# Mutational analysis of a minibinder against a heme-binding protein

The target was a heme-binding protein from Pseudomonadota, possibly a single domain of it. The site combined a helical face carrying charged and aromatic side chains with neighbouring strands and loops, including the N-terminus. All structures and changes in binding were predicted computationally, and none was confirmed by measurement.

Target sequence: MAIEEPNFKILVDDGGLEIRSYDEYVVAETVVEGSFDTASRKGFRRIAGYIFGENTNSIGQSEKIQMTAPVTVKPDNEGWVLHFVMPSNYDMSQLPVPNNNSILLKKIEAHLAAVIIFSGFTTDAKIQNKTEELKVWLEKRNFKIAGPQQIARYNDPFTLPWLRRNEIIFKVTTGK

Starting binder, 64 residues: DKEEREARLYLKKKEKILEKYGKNNTVTLYPGRTVDGRLAYLVELVDKDGKVFHWISLVDENDQ

The two are predicted to dock like this:
Amino acid sequence: MAIEEPNFKILVDDGGLEIRSYDEYVVAETVVEGSFDTASRKGFRRIAGYIFGENTNSIGQSEKIQMTAPVTVKPDNEGWVLHFVMPSNYDMSQLPVPNNNSILLKKIEAHLAAVIIFSGFTTDAKIQNKTEELKVWLEKRNFKIAGPQQIARYNDPFTLPWLRRNEIIFKVTTGK
Amino acid sequence: DKEEREARLYLKKKEKILEKYGKNNTVTLYPGRTVDGRLAYLVELVDKDGKVFHWISLVDENDQ
């Protein structure tokens, strides 16, 4: 059994290049300044605290929330936005309130995404090449990029490279 | 008994993770569960260069 991910349907499947229709989902969001790695560590620990009990539910108690994948990091003006996906069995009203006021619970509306799936390492050169491949692919399909690049890594850093699942993801809209 | 069994599973997995990664990296483990109820660690690894990695590691050895 795989770890829960946001629900989607595949609308176009072209050998590792996909258009996905994502259902809405809820994220815990925090914005963190600094380098990618500093922000990832600080933001991750902040939201992990929420997940594992630094929260208050409607009856005044803390809850432990189940884990999902992936954690996403995307650029923002002066730093980075981290999202942890909340389990699909929660809606906004059922989620406990974060005790840390730097965490925001946010609904991500249903949307289309363009995704390129690839194995191996996520070096800068590889990401640049795969991003360009995805953008060229999109030009032929009348989709417009509607959001920042997101990079998802699903495996530990010592998983054999050819067994890794990495994704570059862009929110898209239909052209015209 | 159930709680004792789960604690032993977490300890066994923690020892394996630290054996595999802990010599050369800073590893932090958060015990919890997946949505379908499986025991897991949320893992943070910081390597010698300061690069940060996060993933979920299943605790039950049968769910490799």

Each mutant was built on the current lead, initially the starting binder, and compared with it. Residues belong to the binder unless marked as the target's.

## Aspartate in place of Glu44, phenylalanine in place of Val52

According to the model, this pair likely enhanced binding greatly. On strand 3, Phe52 kept valine's backbone hydrogen bond to target Asp37 and extended its packing to target Ser40 and Phe44, suggesting that a ring covered the helical face better. On strand 2, the shorter Asp44 kept a salt bridge to target Arg45 but lost the one to target Arg41. Both mutations were carried forward.

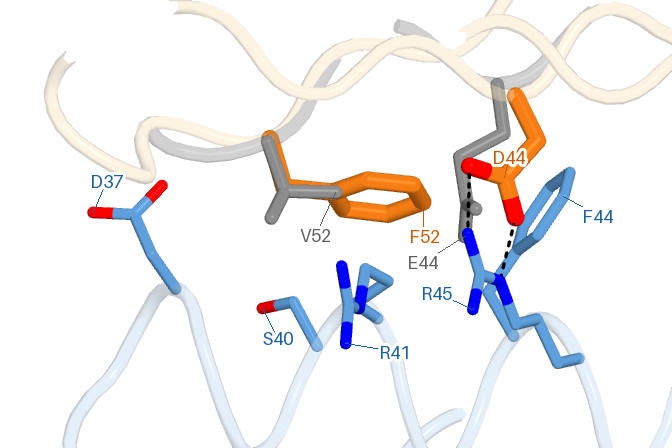
Phe52 and Asp44 near target Asp37, Ser40, Arg41, Phe44 and Arg45, with old side chains gray, new ones orange and target residues blue. Throughout, dashed lines are the polar contacts of just the one model drawn; the text follows the consensus of the predictions, so the two can differ.

## Tyrosine in place of Ala40 and of Leu58

These mutations were expected to lower affinity sharply, and the complex could not be modelled with confidence. Ala40 on strand 2 had rested against target Met67, while Leu58 on strand 3 had only grazed target Ile3. A bulky ring may not have fitted beside the methionine.

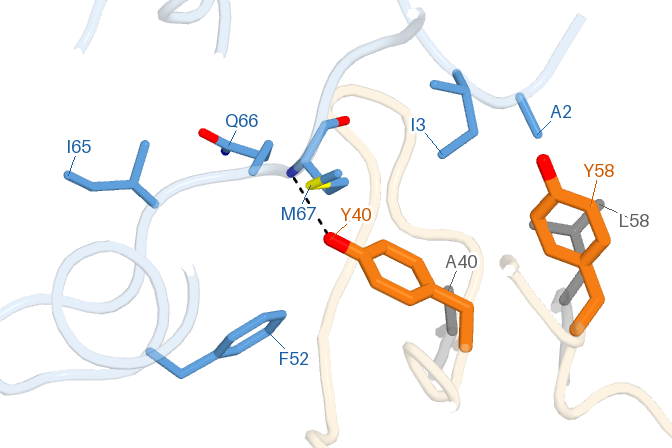
Tyrosine at positions 40 and 58, with target Ile3, Phe52 and Met67.

## Tryptophan in place of Phe53, proline in place of Glu61

Predicted affinity improved, and this mutant became the current lead. Phe53 on strand 3 had packed against target Pro157, and the larger indole also reached target Asp156. Phe52 gained a backbone hydrogen bond to target Arg153. Loop position 61 made no stable contact in either form, and the two mutations' contributions were not separated.

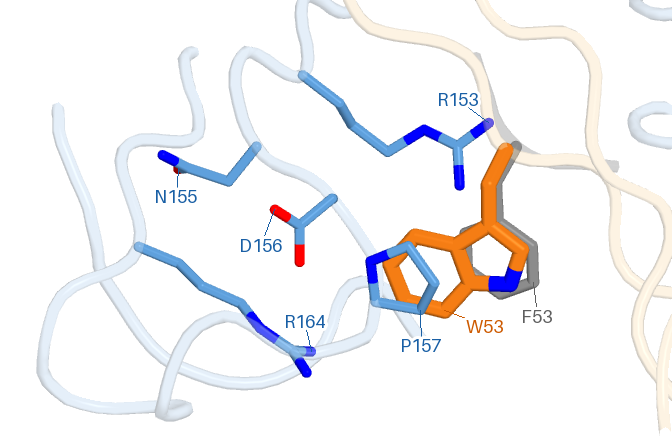
Tryptophan in place of Phe53, near target Asp156 and Pro157.

## Threonine in place of Val35, threonine in place of Asp47

The model indicated that binding was likely little changed, so the current lead was kept. Thr35 preserved valine's loop packing against target Glu4, Gln66 and Pro87, and added a hydrogen bond to that glutamate. Position 47 on strand 2 had no lasting target contact before or after.

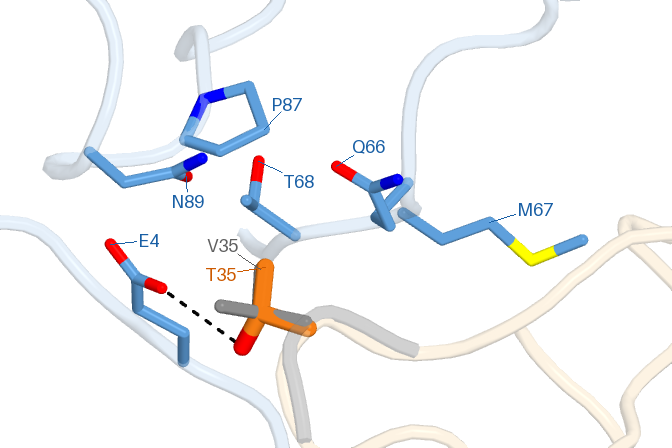
Threonine in place of Val35, near target Glu4, Gln66 and Pro87.

## Tryptophan in place of Tyr21, tyrosine in place of His54

This pair was expected to lower affinity. In the helix, Trp21 still packed against target Pro157 and Phe158 but lost tyrosine's hydrogen bond to target Asp156. On strand 3, Tyr54 retained contact with target Phe44 and Val71 and bonded to the latter's backbone. That gain apparently did not offset the losses, which included Phe52's bond to target Arg153.

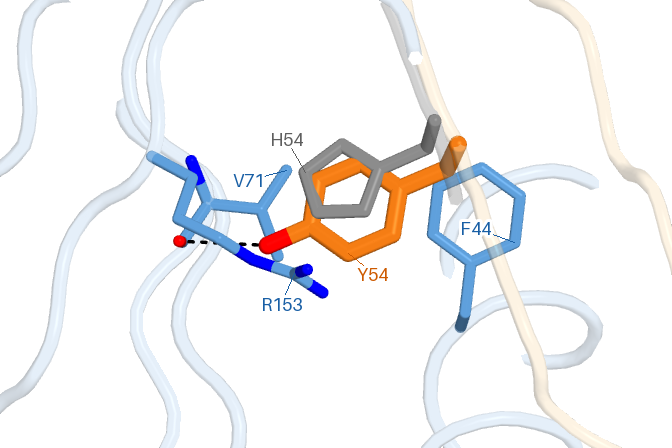
Tyrosine in place of His54, near target Phe44, Val71 and Arg153.

## Alanine in place of Leu11, threonine in place of Val35

Computed affinity improved, and both mutations entered the current lead. Thr35, similar in shape to valine, again kept the packing and added a hydrogen bond to target Glu4. Helix position 11 had no persistent target contact. Since Thr35 had brought no net gain alongside Thr47, the contacts alone did not explain the improvement.

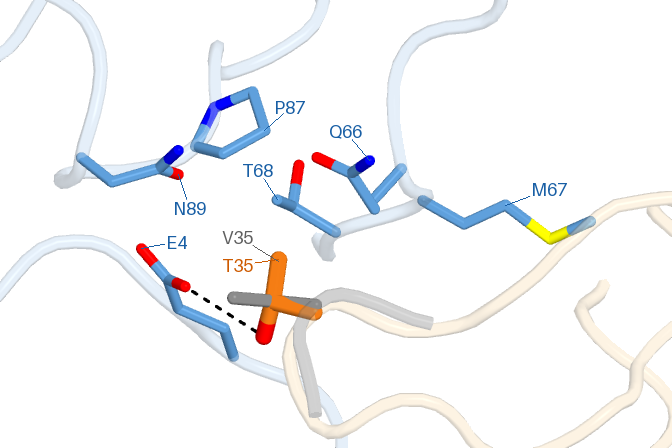
Threonine in place of Val35, with target Glu4, Gln66 and Pro87.

## Proline in place of Thr35, glutamate in place of Asp44

In the model, these mutations likely diminished binding. Pro35 added packing against target Thr68 but could not donate a hydrogen bond to target Glu4. Glu44 regained the salt bridge to target Arg41 while keeping that to target Arg45, so an extra ion pair did not ensure a better design.

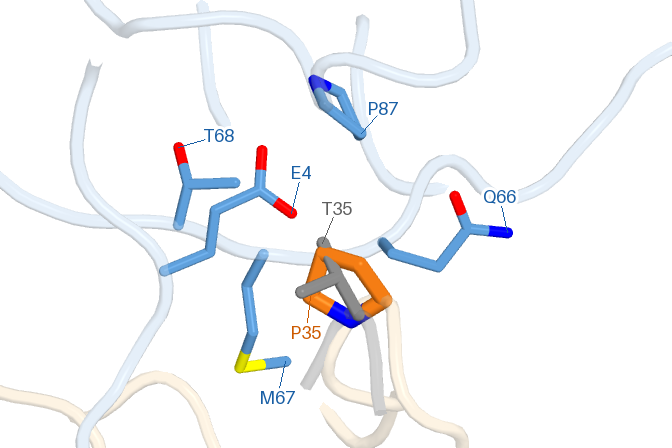
Proline in place of Thr35, near target Glu4, Thr68 and Pro87.

## Phenylalanine in place of Tyr41 and of Trp53

This mutant was expected to leave affinity roughly intact and was not adopted. Either ring at position 41, on strand 2, only brushed target Met67. Phe53 held target Pro157 but lost target Asp156, as did Tyr21's hydrogen bond. Neither contact with the aspartate therefore appeared essential.

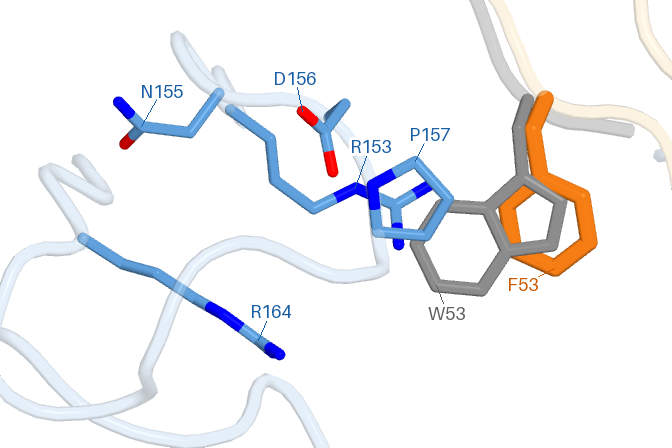
Phenylalanine in place of Trp53, near target Asp156 and Pro157.

## Leucine in place of Gly50, serine in place of Phe52

Predicted affinity was severely compromised. Ser52 kept the backbone bond to target Arg153 but lost the one to target Asp37, along with all of the ring's packing on the helix. Leu50, also on strand 3, made only glancing contacts. The small polar serine probably left the surface around target Phe44 poorly covered.

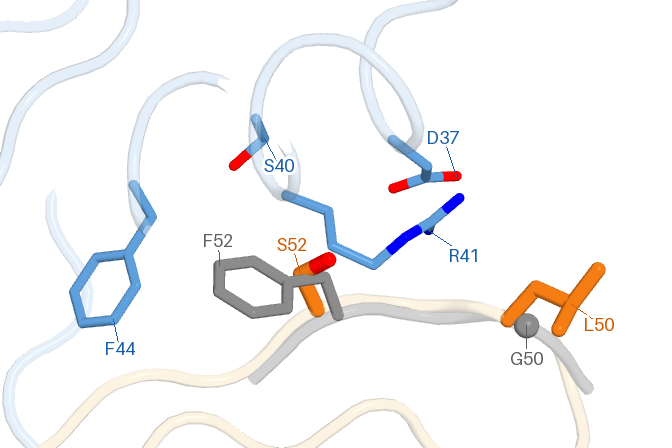
Serine in place of Phe52 and leucine in place of Gly50, near target Asp37, Arg41 and Phe44.

## Valine in place of Asp36, tyrosine in place of Trp55

The model suggested much weaker binding. On strand 3, Tyr55 touched target Asn155, Asp156 and Pro157 as tryptophan had, though with a smaller ring. In the loop, Val36 packed against target Ala2, and Thr34 gained a bond to that residue's backbone. Arg38, however, lost its hold on target Met1 and Ala2, which may have been costly.

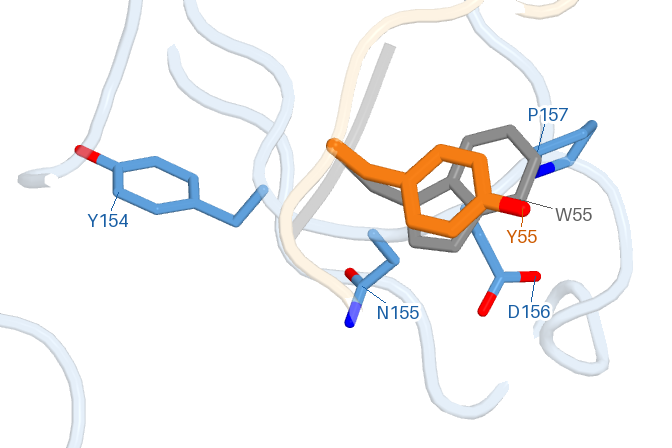
Tyrosine in place of Trp55, near target Asn155, Asp156 and Pro157.

## Alanine in place of Arg33, histidine in place of Arg38

These mutations were expected to reduce affinity substantially. Ala33 on strand 1 kept the backbone hydrogen bond with target Met67. His38 on strand 2 still packed against target Met1 but lacked arginine's bonds to the backbone of target Met1 and Ala2, perhaps for want of reach. Ala40 and Phe52 also lost contacts.

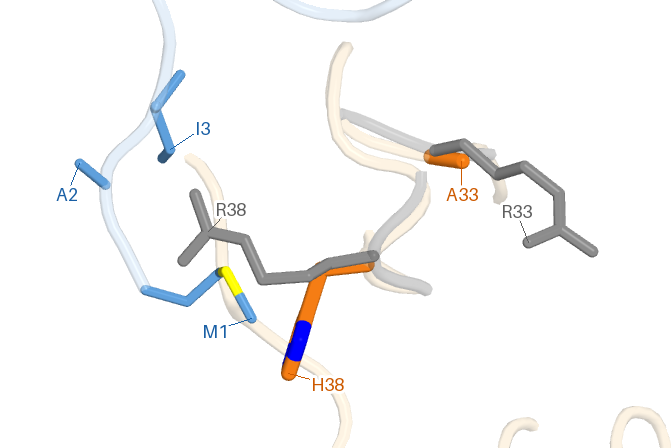
Histidine in place of Arg38 and alanine in place of Arg33, with target Met1, Ala2 and Ile3.

## Proline in place of Tyr41, phenylalanine in place of Trp53

Computed affinity fell steeply. Phe53 again lost target Asp156, but this had been tolerated alongside Phe41, which implicated the proline. Lacking a backbone NH, it probably distorted strand 2: nearby Ala40 left target Met67, and Arg38 lost its bond to target Ala2.

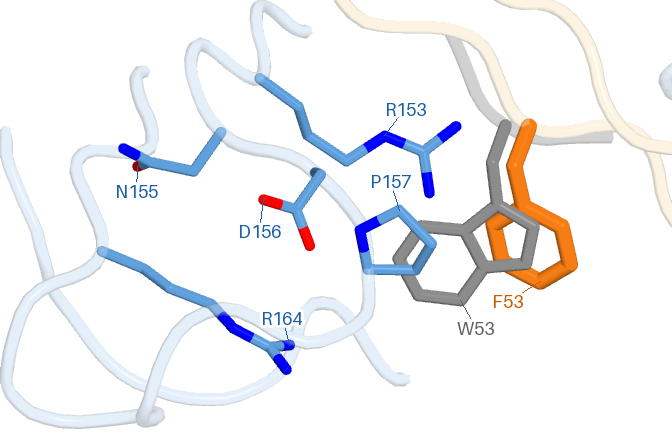
Phenylalanine in place of Trp53, with target Arg153, Asp156 and Pro157.

## Isoleucine in place of Thr34, valine in place of Phe52

According to the model, binding was likely far weaker. Val52 kept both backbone hydrogen bonds but no longer reached target Ser40 or Phe44, suggesting that the ring's packing mattered. On strand 1, Ile34 packed against target Ile3, which threonine had only skimmed, while Arg38 and Ala40 lost contacts.

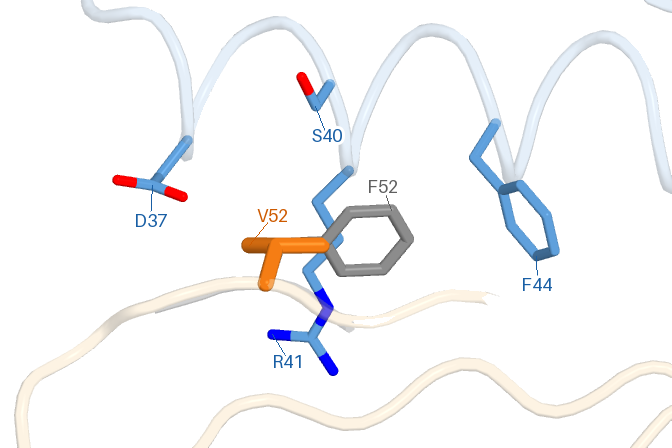
Valine in place of Phe52, near target Ser40, Arg41 and Phe44.

## Glutamine in place of Arg33, tyrosine in place of Ala40

This pair was expected to lower affinity drastically, and no reliable binding mode emerged. Both original residues had contacted target Met67, Arg33 through its backbone. Both mutants carrying Tyr40 behaved this way, consistent with crowding, although it was never tested alone.

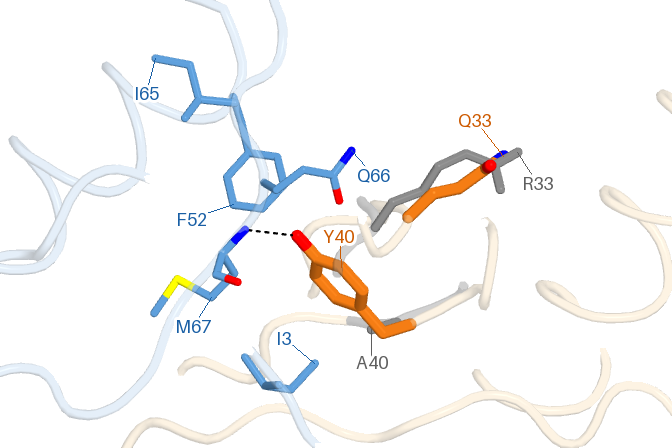
Tyrosine in place of Ala40 and glutamine in place of Arg33, with target Gln66 and Met67.

## Phenylalanine in place of Lys51, valine in place of Ile56

Predicted affinity was compromised. On strand 3, Lys51 had packed against target Asp37, whereas the uncharged Phe51 scarcely met it, and Phe52 lost its packing there too. Val56 still touched target Ile3 and Met67, but with one carbon fewer it may have fitted more loosely.

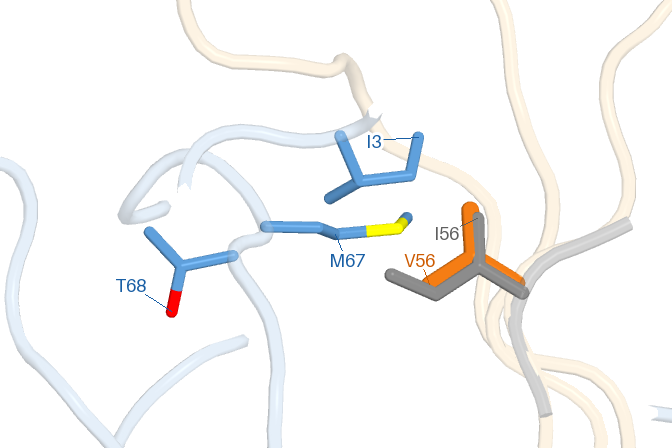
Valine in place of Ile56, near target Ile3, Met67 and Thr68.

## Tryptophan in place of Tyr21, tyrosine in place of Arg38

The model indicated that binding was likely diminished. Trp21 lost the hydrogen bond to target Asp156 and packing against target Pro157. Tyr38 stayed against target Met1 but, like histidine, did not reproduce arginine's bonds to the target's N-terminal backbone. Either mutation could have been responsible.

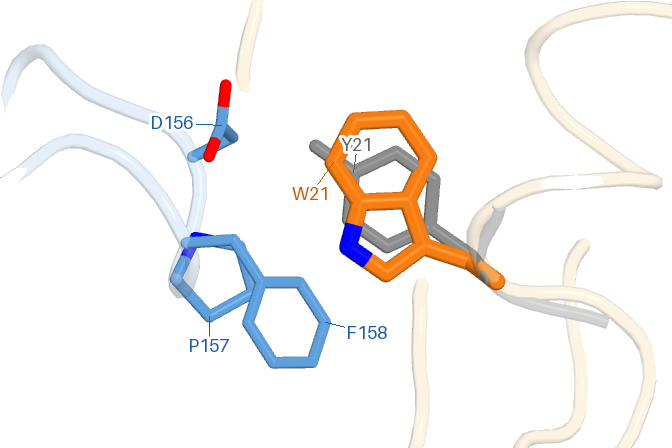
Tryptophan in place of Tyr21, near target Asp156, Pro157 and Phe158.

## Histidine in place of Leu42, isoleucine in place of Asp44

These strand 2 mutations were expected to lower affinity markedly. Leu42 had packed among target Phe44, Phe52 and Met67, and the more polar histidine lost target Phe52. Ile44 could not form the salt bridge to target Arg45. Each probably mismatched the chemistry opposite it.

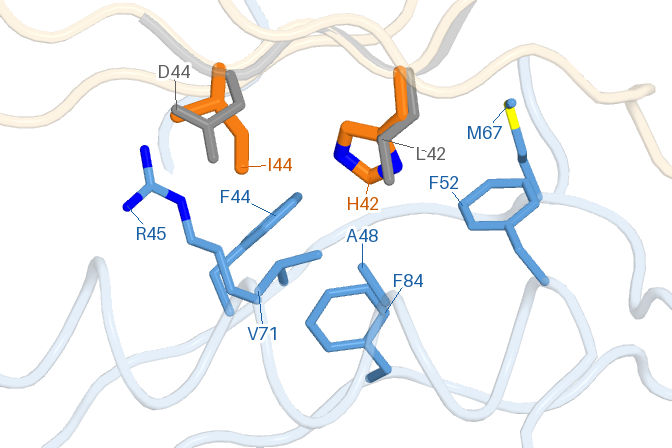
Histidine in place of Leu42 and isoleucine in place of Asp44, near target Phe44, Arg45, Phe52 and Met67.

## Isoleucine in place of Arg33, valine in place of Ile56

Computed affinity was heavily compromised. Ile33 retained the backbone bond with target Met67, and Val56 still packed against target Ile3 and Met67. Only Tyr21's packing against target Pro157 disappeared, so the contacts did not account for a decline this large.

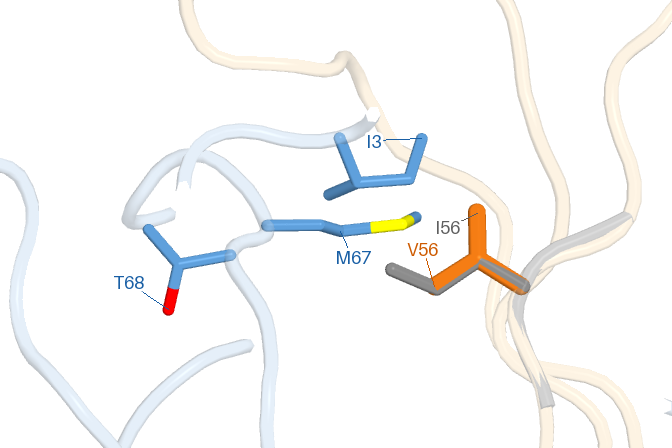
Valine in place of Ile56, with target Ile3 and Met67.

## Proline in place of Thr35, valine in place of Phe52

In the model, this pair likely weakened binding greatly. Pro35 again lost the hydrogen bond to target Glu4, and Val52 again fell short of target Ser40 and Phe44. New packing against target Thr68 and Phe84 apparently did not compensate.

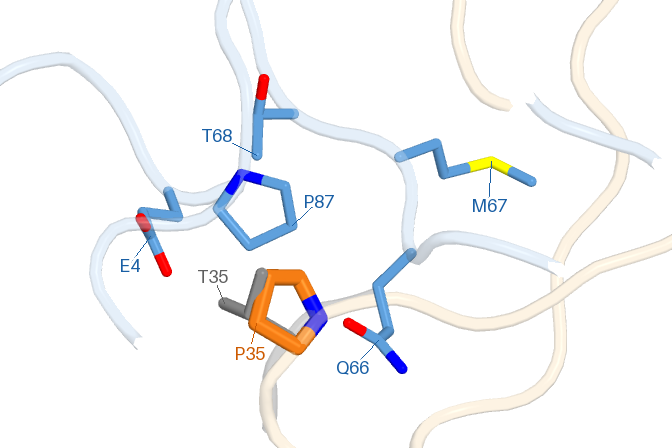
Proline in place of Thr35, with target Glu4, Gln66, Thr68 and Pro87.

## Final design and requirements of the target

The best design carried Ala11, Thr35, Asp44, Phe52, Trp53 and Pro61. Its interface was confidently modelled, and it was predicted to bind far better than the starting binder.

Final sequence: DKEEREARLYAKKKEKILEKYGKNNTVTLYPGRTTDGRLAYLVDLVDKDGKFWHWISLVDPNDQ

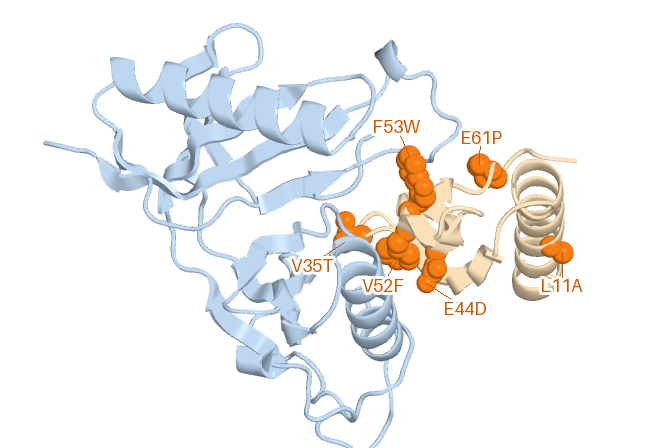
The final complex, with the target pale blue, the binder pale orange and side chains differing from the start as orange spheres.

Although mutations came in pairs, the predictions consistently favored phenylalanine at position 52, covering target Ser40, Arg41 and Phe44, over valine or serine. They also favored an acidic residue at 44 opposite target Arg45, and a hydrophobic cluster around target Met67 formed by small Ala40, Leu42 and Ile56. Near the target's N-terminus, the preferred designs had the hydrogen-bond donors Thr35 and Arg38. Aromatic Tyr21, Trp53 and Trp55 covered the loop around target Pro157, with phenylalanine tolerated at 53.

The predictions disfavored a bulky ring at 40, proline at 35 or 41, and a smaller side chain at 52 or 56. Every mutant replacing Arg33 or Arg38 also fared much or plainly worse, even though the contacts left the need for Arg33's side chain unexplained.